The binder covers a patch of a viral co-chaperonin GroES made of strands, loops and a short helix near the amino terminus, where nonpolar and charged side chains lie side by side. It is an 84-residue minibinder that meets this surface with its second and third helices.

Target sequence: MQDLFSPIGDKLICLPVDQEEMSSGGIYLPDVDDKKSLKARVVATGKGFWAGTDMFIATTLKPGDVILYQRFSAQTIEYDGEEYHVIQERDVISKLNEKDGEK

Starting binder: SNFDYPISREEARRIFDRLVREAERLLEEIEDPEDRRDHRRYLNVLVRYYREGNMDELEARRQLLDMLDQSVEDMREIIRRERQ

Every structure and binding effect described here is computed, not measured. Each trial edits the incumbent, the best binder design so far.

## Trial 1: position 63

Gln63, on binder helix 3, only grazes target Gln2 and Pro63. What does glutamine 63 to phenylalanine do?

Prediction: The edit is predicted to impair binding. No reliable pose emerges, but the bulky ring may be hard to fit at this edge.

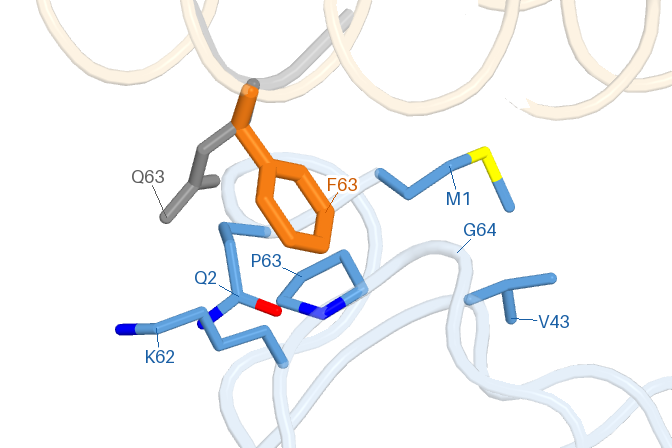
Glutamine 63 (gray) to phenylalanine (orange), laid onto the earlier pose, with target Gln2 and Pro63 in blue. Each close-up shows one of several predicted models, with close polar atoms joined by dashes; the text goes by what most predictions agree on, which may be fewer bonds.

## Trial 2: position 67

Met67, on binder helix 3, rests against target Val43 and Pro63. How does methionine 67 to arginine fare?

Prediction: This is a predicted loss, and the binder's placement becomes uncertain. A charge probably suits these nonpolar neighbors poorly.

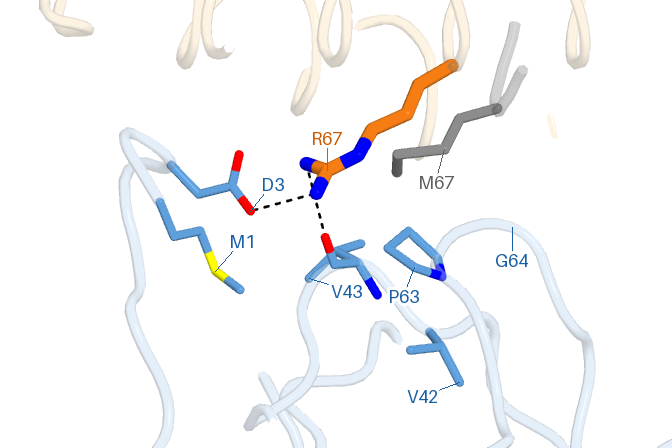
Methionine 67 to arginine, with target Val43 and Pro63.

## Trial 3: position 41

On helix 2, binder Arg41 touches target Leu15, forms a salt bridge with Glu82 and hydrogen-bonds to the backbone of Pro16 and Glu83. What follows from arginine 41 to isoleucine?

Prediction: The variant is expected to be a weaker binder. Its pose is unresolved, but isoleucine's side chain cannot make those polar bonds, a likely cause.

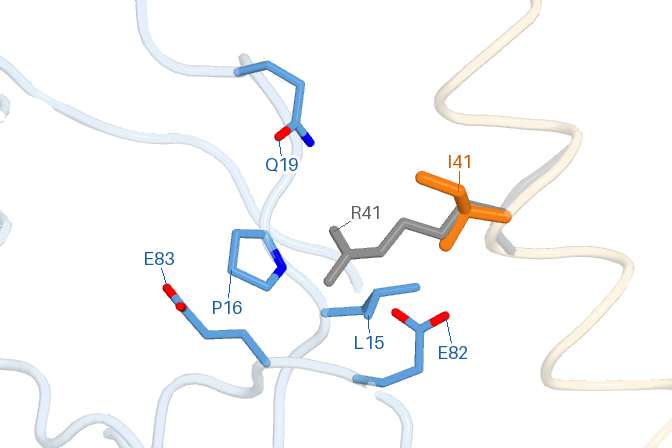
Arginine 41 to isoleucine, laid onto the earlier pose, with target Leu15, Pro16 and Glu82.

## Trial 4: position 67

Binder Met67 still lies against target Val43 and Pro63. What about methionine 67 to aspartate?

Prediction: The edit is predicted to impair binding and yields no dependable pose. With both charges disfavored, the site seems to prefer a nonpolar side chain.

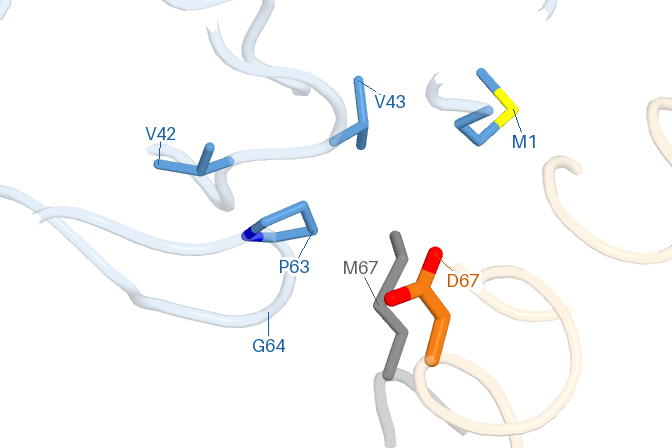
Methionine 67 to aspartate, with target Val43 and Pro63.

## Trial 5: positions 34 and 38

On binder helix 2, Glu34 has no lasting target contact, while Asp38 touches target Val17 and sits near the like charge of Asp18. What do glutamate 34 to tyrosine and aspartate 38 to asparagine do together?

Prediction: They bring a predicted gain, and both enter the incumbent. Tyr34 lies along target Asp18, Gln19 and Glu20. Asn38 touches target Val17 and Asp18 and hydrogen-bonds to the latter's backbone. The pose shifts: binder Tyr49 leaves target Asp3 and bonds to Tyr84, and binder Asp74 pairs with target Arg41. Reduced repulsion and added packing may both help, though neither edit is isolated.

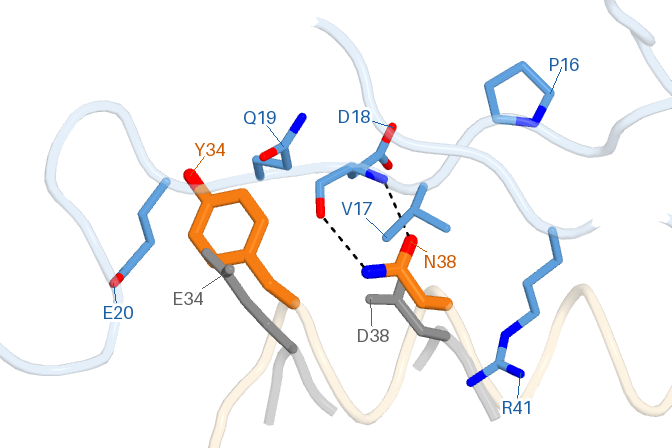
Glutamate 34 to tyrosine and aspartate 38 to asparagine, with target Val17 through Glu20.

## Trial 6: position 38

Binder Asn38 now touches target Val17 and bonds to the Asp18 backbone. What does asparagine 38 to threonine do?

Prediction: The predicted loss is large, with no trustworthy pose. Threonine's shorter, branched side chain probably cannot reproduce the amide's hydrogen bond.

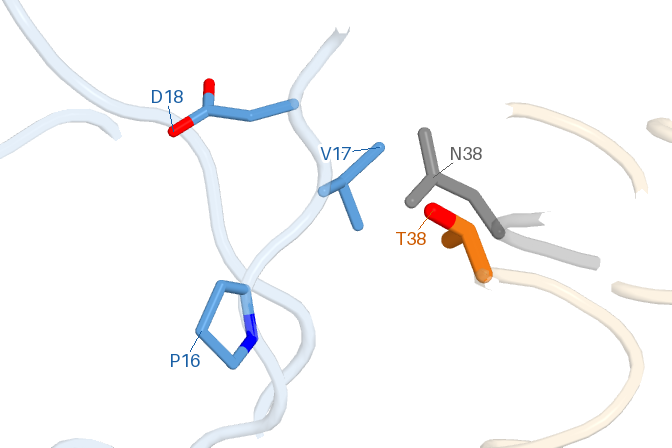
Asparagine 38 to threonine, with target Pro16, Val17 and Asp18.

## Trial 7: positions 37 and 52

On binder helix 2, Arg37 forms a salt bridge with target Asp18, and Glu52 lies near the like charge of target Asp80. How do arginine 37 to glutamate and glutamate 52 to methionine fare?

Prediction: Predicted binding is about level, so the incumbent stays. Glu37 has no steady partner, while Met52 reaches target Asp3 and Leu4, and several other contacts rearrange. New packing may offset the lost salt bridge, or both edits may matter little.

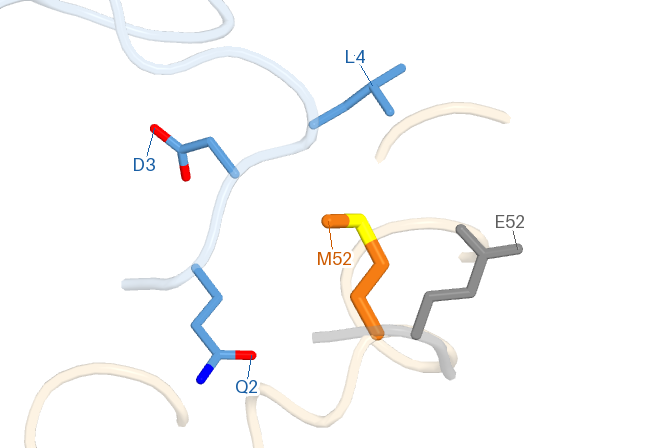
Glutamate 52 to methionine, with the old binder laid onto the new pose, beside target Asp3 and Leu4.

## Trial 8: position 41

Binder Arg41 now touches target Leu15 and Glu82, bonds to the Pro16 backbone and pairs with Asp18. What follows from arginine 41 to tyrosine?

Prediction: The variant is expected to be a much weaker binder and cannot be placed with confidence. A rigid, neutral ring presumably cannot replace a flexible cation between acidic residues.

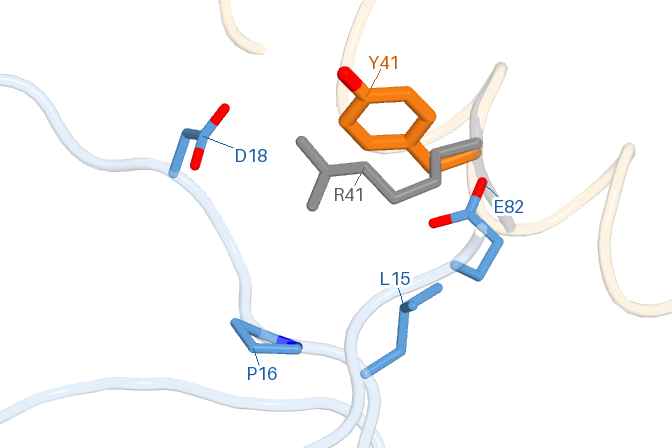
Arginine 41 to tyrosine, laid onto the earlier pose, with target Pro16, Asp18 and Glu82.

## Trial 9: position 49

Tyr49, on binder helix 2, contacts target Met1, Leu4 and Phe5 and hydrogen-bonds to Tyr84. What does tyrosine 49 to methionine do?

Prediction: The edit is predicted to improve binding and joins the incumbent. Met49 settles against target Leu4 and Val43. Binder Val45 gains target Val43 and Tyr84, and binder Arg48 gains target Leu4. The flexible side chain may let the helix fit more closely, outweighing the lost hydrogen bond.

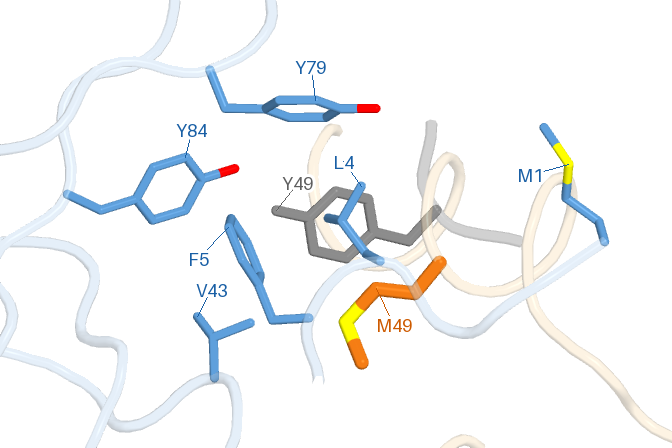
Tyrosine 49 to methionine, with target Met1, Leu4, Val43 and Tyr84.

## Trial 10: position 41

In this incumbent, binder Arg41 touches target Leu15, bonds to the Pro16 backbone and pairs with Glu82. How does arginine 41 to glutamine fare?

Prediction: A large predicted loss results. Gln41 keeps only target Leu15, and binder Met49 and Met67 both leave target Val43. Polarity alone seems insufficient without arginine's charge and reach.

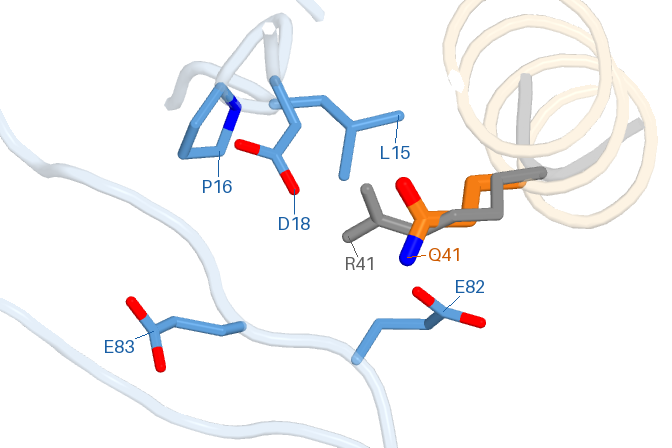
Arginine 41 to glutamine, with target Leu15, Pro16 and Glu82.

## Trial 11: position 48

Arg48, on binder helix 2, touches target Leu4 and Tyr79, forms a salt bridge with Asp80 and hydrogen-bonds to Tyr84. What about arginine 48 to isoleucine?

Prediction: A weaker binder is expected. Ile48 merely brushes target Leu4 and Asp80, and binder Met49 loses target Leu4. The missing polar bonds and shorter reach are plausible causes.

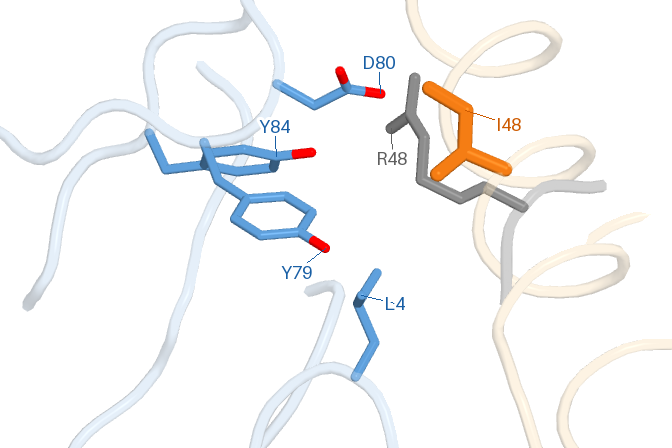
Arginine 48 to isoleucine, with target Leu4, Tyr79, Asp80 and Tyr84.

## Trial 12: position 45

Val45, on binder helix 2, sits among target Leu15, Val43 and Tyr84. What does valine 45 to leucine do?

Prediction: It is predicted to impair binding. Leu45 retains only target Val43, which binder Met49 and Met67 both lose. The larger side chain may prop its neighbors away from the surface.

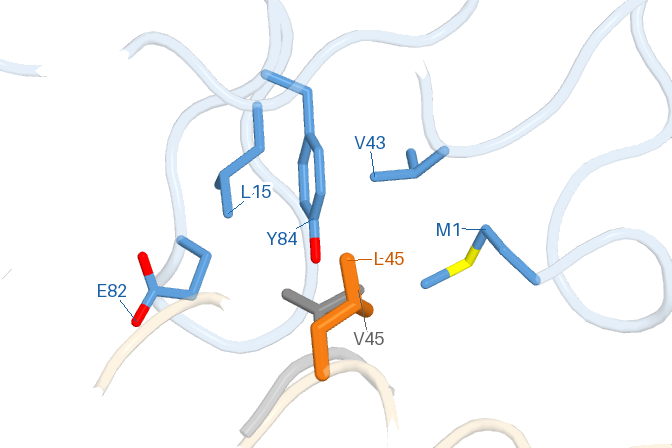
Valine 45 to leucine, with target Leu15, Val43 and Tyr84.

## Trial 13: position 42

Tyr42, on binder helix 2, leans on target Leu15 and target Arg41. What follows from tyrosine 42 to arginine?

Prediction: The edit is predicted to impair binding greatly, leaving no clear pose. It likely sacrifices ring packing while bringing a positive charge near the target's own arginine.

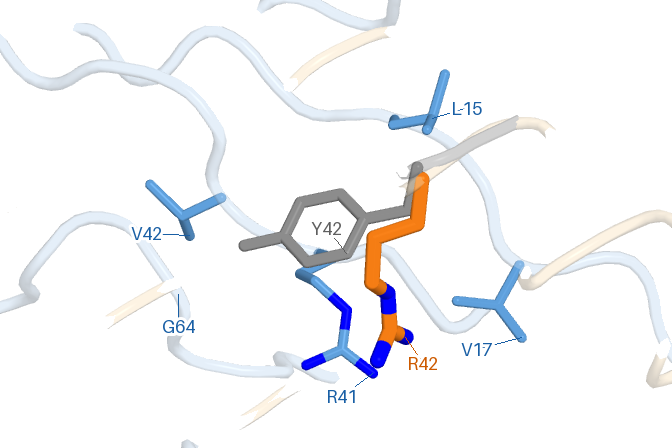
Tyrosine 42 to arginine, laid onto the earlier pose, with target Leu15 and Arg41.

## Trial 14: position 45

Binder Val45 still contacts target Leu15, Val43 and Tyr84. How does valine 45 to glutamate fare?

Prediction: This is a large predicted loss, with no reliable placement. Burying a charge among these largely nonpolar residues is probably costly.

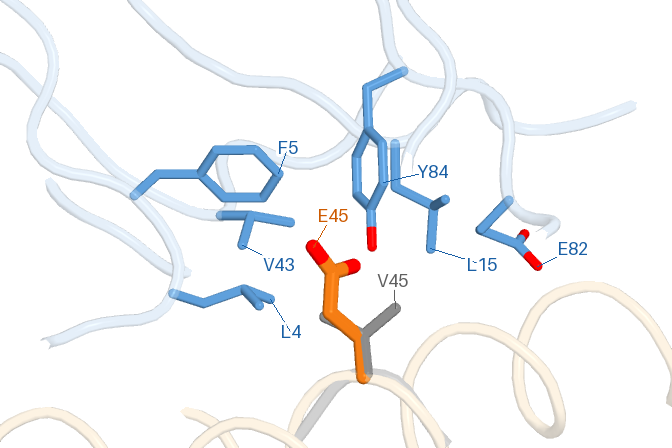
Valine 45 to glutamate, laid onto the earlier pose, with target Leu15, Val43 and Tyr84.

## Trial 15: position 74

Asp74, on binder helix 3, forms a salt bridge with target Arg41 near the like charge of target Glu98. What does aspartate 74 to glutamate do?

Prediction: The variant is expected to be a stronger binder and becomes the incumbent. Glu74 has the same partners, so its own contacts do not explain the gain. Elsewhere, binder Tyr42 reaches target Val43, and binder Gln70 bonds to the backbone of target Gly64. The extra length may let the helices settle better.

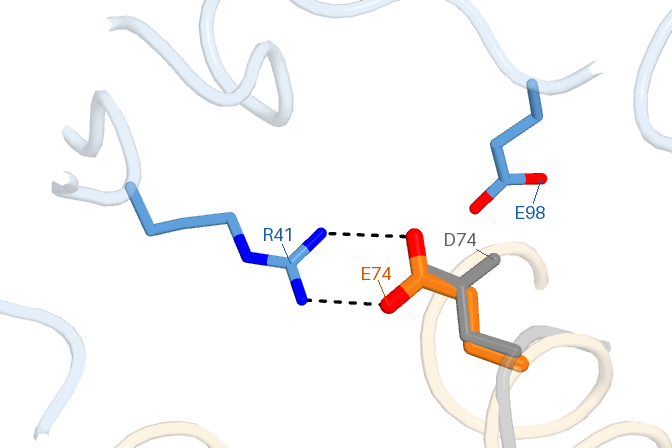
Aspartate 74 to glutamate, with target Arg41 and Glu98.

## Trial 16: positions 42 and 63

Binder Tyr42 now covers target Leu15, Arg41 and Val43, while binder Gln63 touches target Pro63. What do tyrosine 42 to isoleucine and glutamine 63 to glutamate do together?

Prediction: A much weaker binder is expected. Ile42 keeps only target Arg41, Glu63 skims target Gln2 and Pro63, and binder Met67 trades target Val43 for Gly64. Losing the ring is a plausible cause, but the two effects cannot be separated.

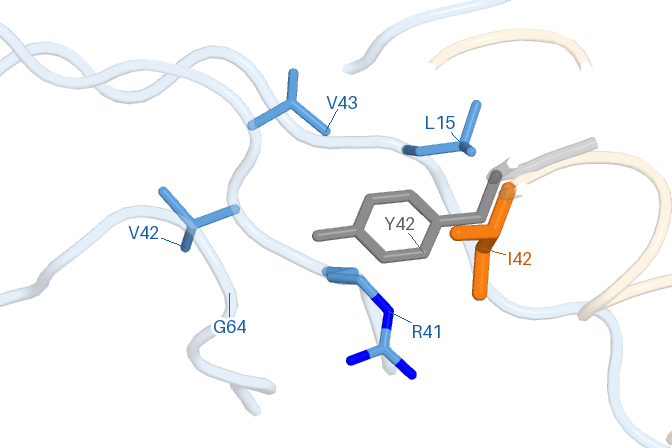
Tyrosine 42 to isoleucine, with target Leu15, Arg41 and Val43.

## Trial 17: positions 41 and 74

Binder Arg41 now pairs with target Asp18, and binder Glu74 with target Arg41. What follows from arginine 41 to glutamine with glutamate 74 to arginine?

Prediction: The predicted loss is large. Gln41 touches target Leu15 and hydrogen-bonds to Glu82, Arg74 pairs with target Glu102, and binder Gln70 loses its bond to target Gly64. These new contacts apparently cannot replace the two original salt bridges. Gln41 alone is costly in trial 10, so Arg74's share is unknown.

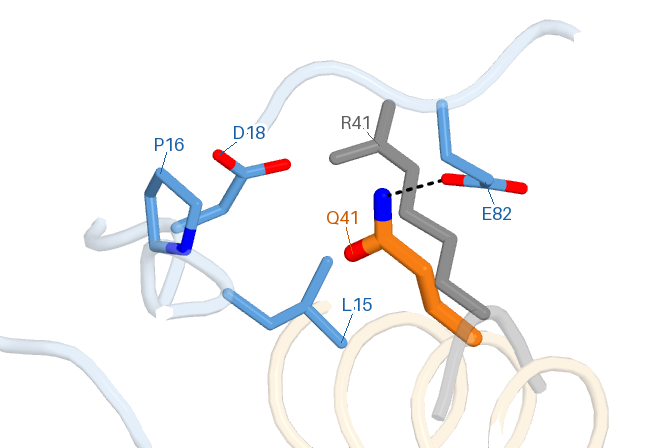
Arginine 41 to glutamine, with target Leu15, Asp18 and Glu82.

## Trial 18: position 63

Binder Gln63 rests on target Pro63. What about glutamine 63 to aspartate?

Prediction: Binding is predicted to be essentially unchanged, and the incumbent stands. Asp63 scarcely reaches target Pro63, the backbone of binder Asn54 bonds to target Asp3, and binder Tyr42 loses target Val43. This edge seems to tolerate a small polar residue.

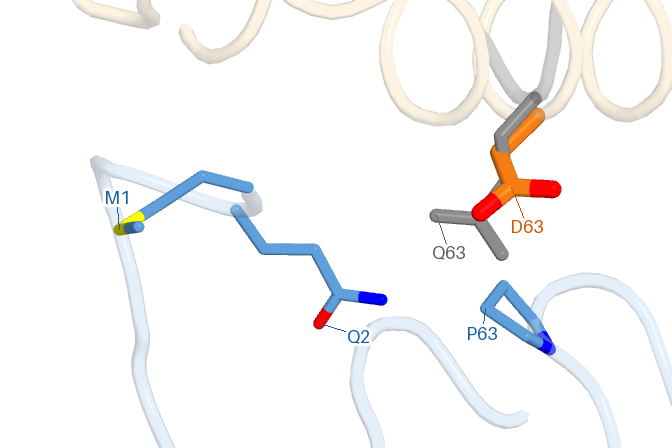
Glutamine 63 to aspartate, with target Met1, Gln2 and Pro63.

## Trial 19: position 34

Binder Tyr34 lies along target Asp18, Gln19 and Glu20. How does tyrosine 34 to arginine fare?

Prediction: There is little predicted change, and the edit is not kept. Arg34 covers the same target residues, pairing with Asp18 and bonding to the Gln19 backbone. However, binder Arg41 loses target Asp18, and binder Tyr42 loses target Val43. One salt bridge may simply replace another.

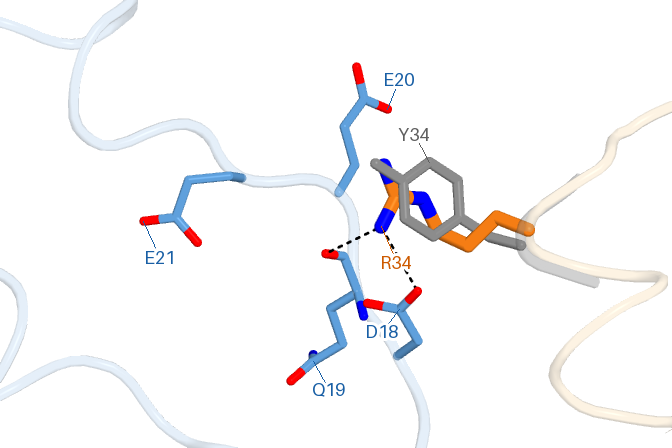
Tyrosine 34 to arginine, with target Asp18, Gln19 and Glu20.

## What the target wants

The best design is the incumbent from trial 15, expected to be a much stronger binder than the start. Its edited residues are Tyr34, Asn38, Met49 and Glu74.

Final binder: SNFDYPISREEARRIFDRLVREAERLLEEIEDPYDRRNHRRYLNVLVRMYREGNMDELEARRQLLDMLDQSVEEMREIIRRERQ

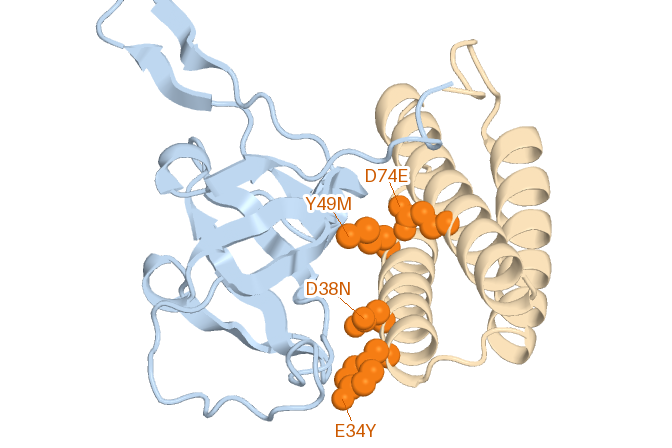
The final complex, with the target pale blue, the binder pale orange and side chains that differ from the start as orange spheres.

The predictions favor a nonpolar center over target Leu4, Leu15 and Val43. On the binder, that means a broad ring at 42, a compact valine at 45, and flexible methionines at 49 and 67.

Around it, they favor binder arginines at 41 and 48, the first facing target Asp18 or Glu82 and the second target Asp80, and a binder glutamate at 74 facing target Arg41. Along the target's Asp18 loop, they favor a neutral, hydrogen-bonding amide at binder position 38, with tyrosine or arginine serving about equally at 34.

The predictions argue against charge at binder positions 45 and 67, arginine at 42, extra bulk at 45, threonine at 38, phenylalanine at 63, and giving up the arginine at 41 or 48.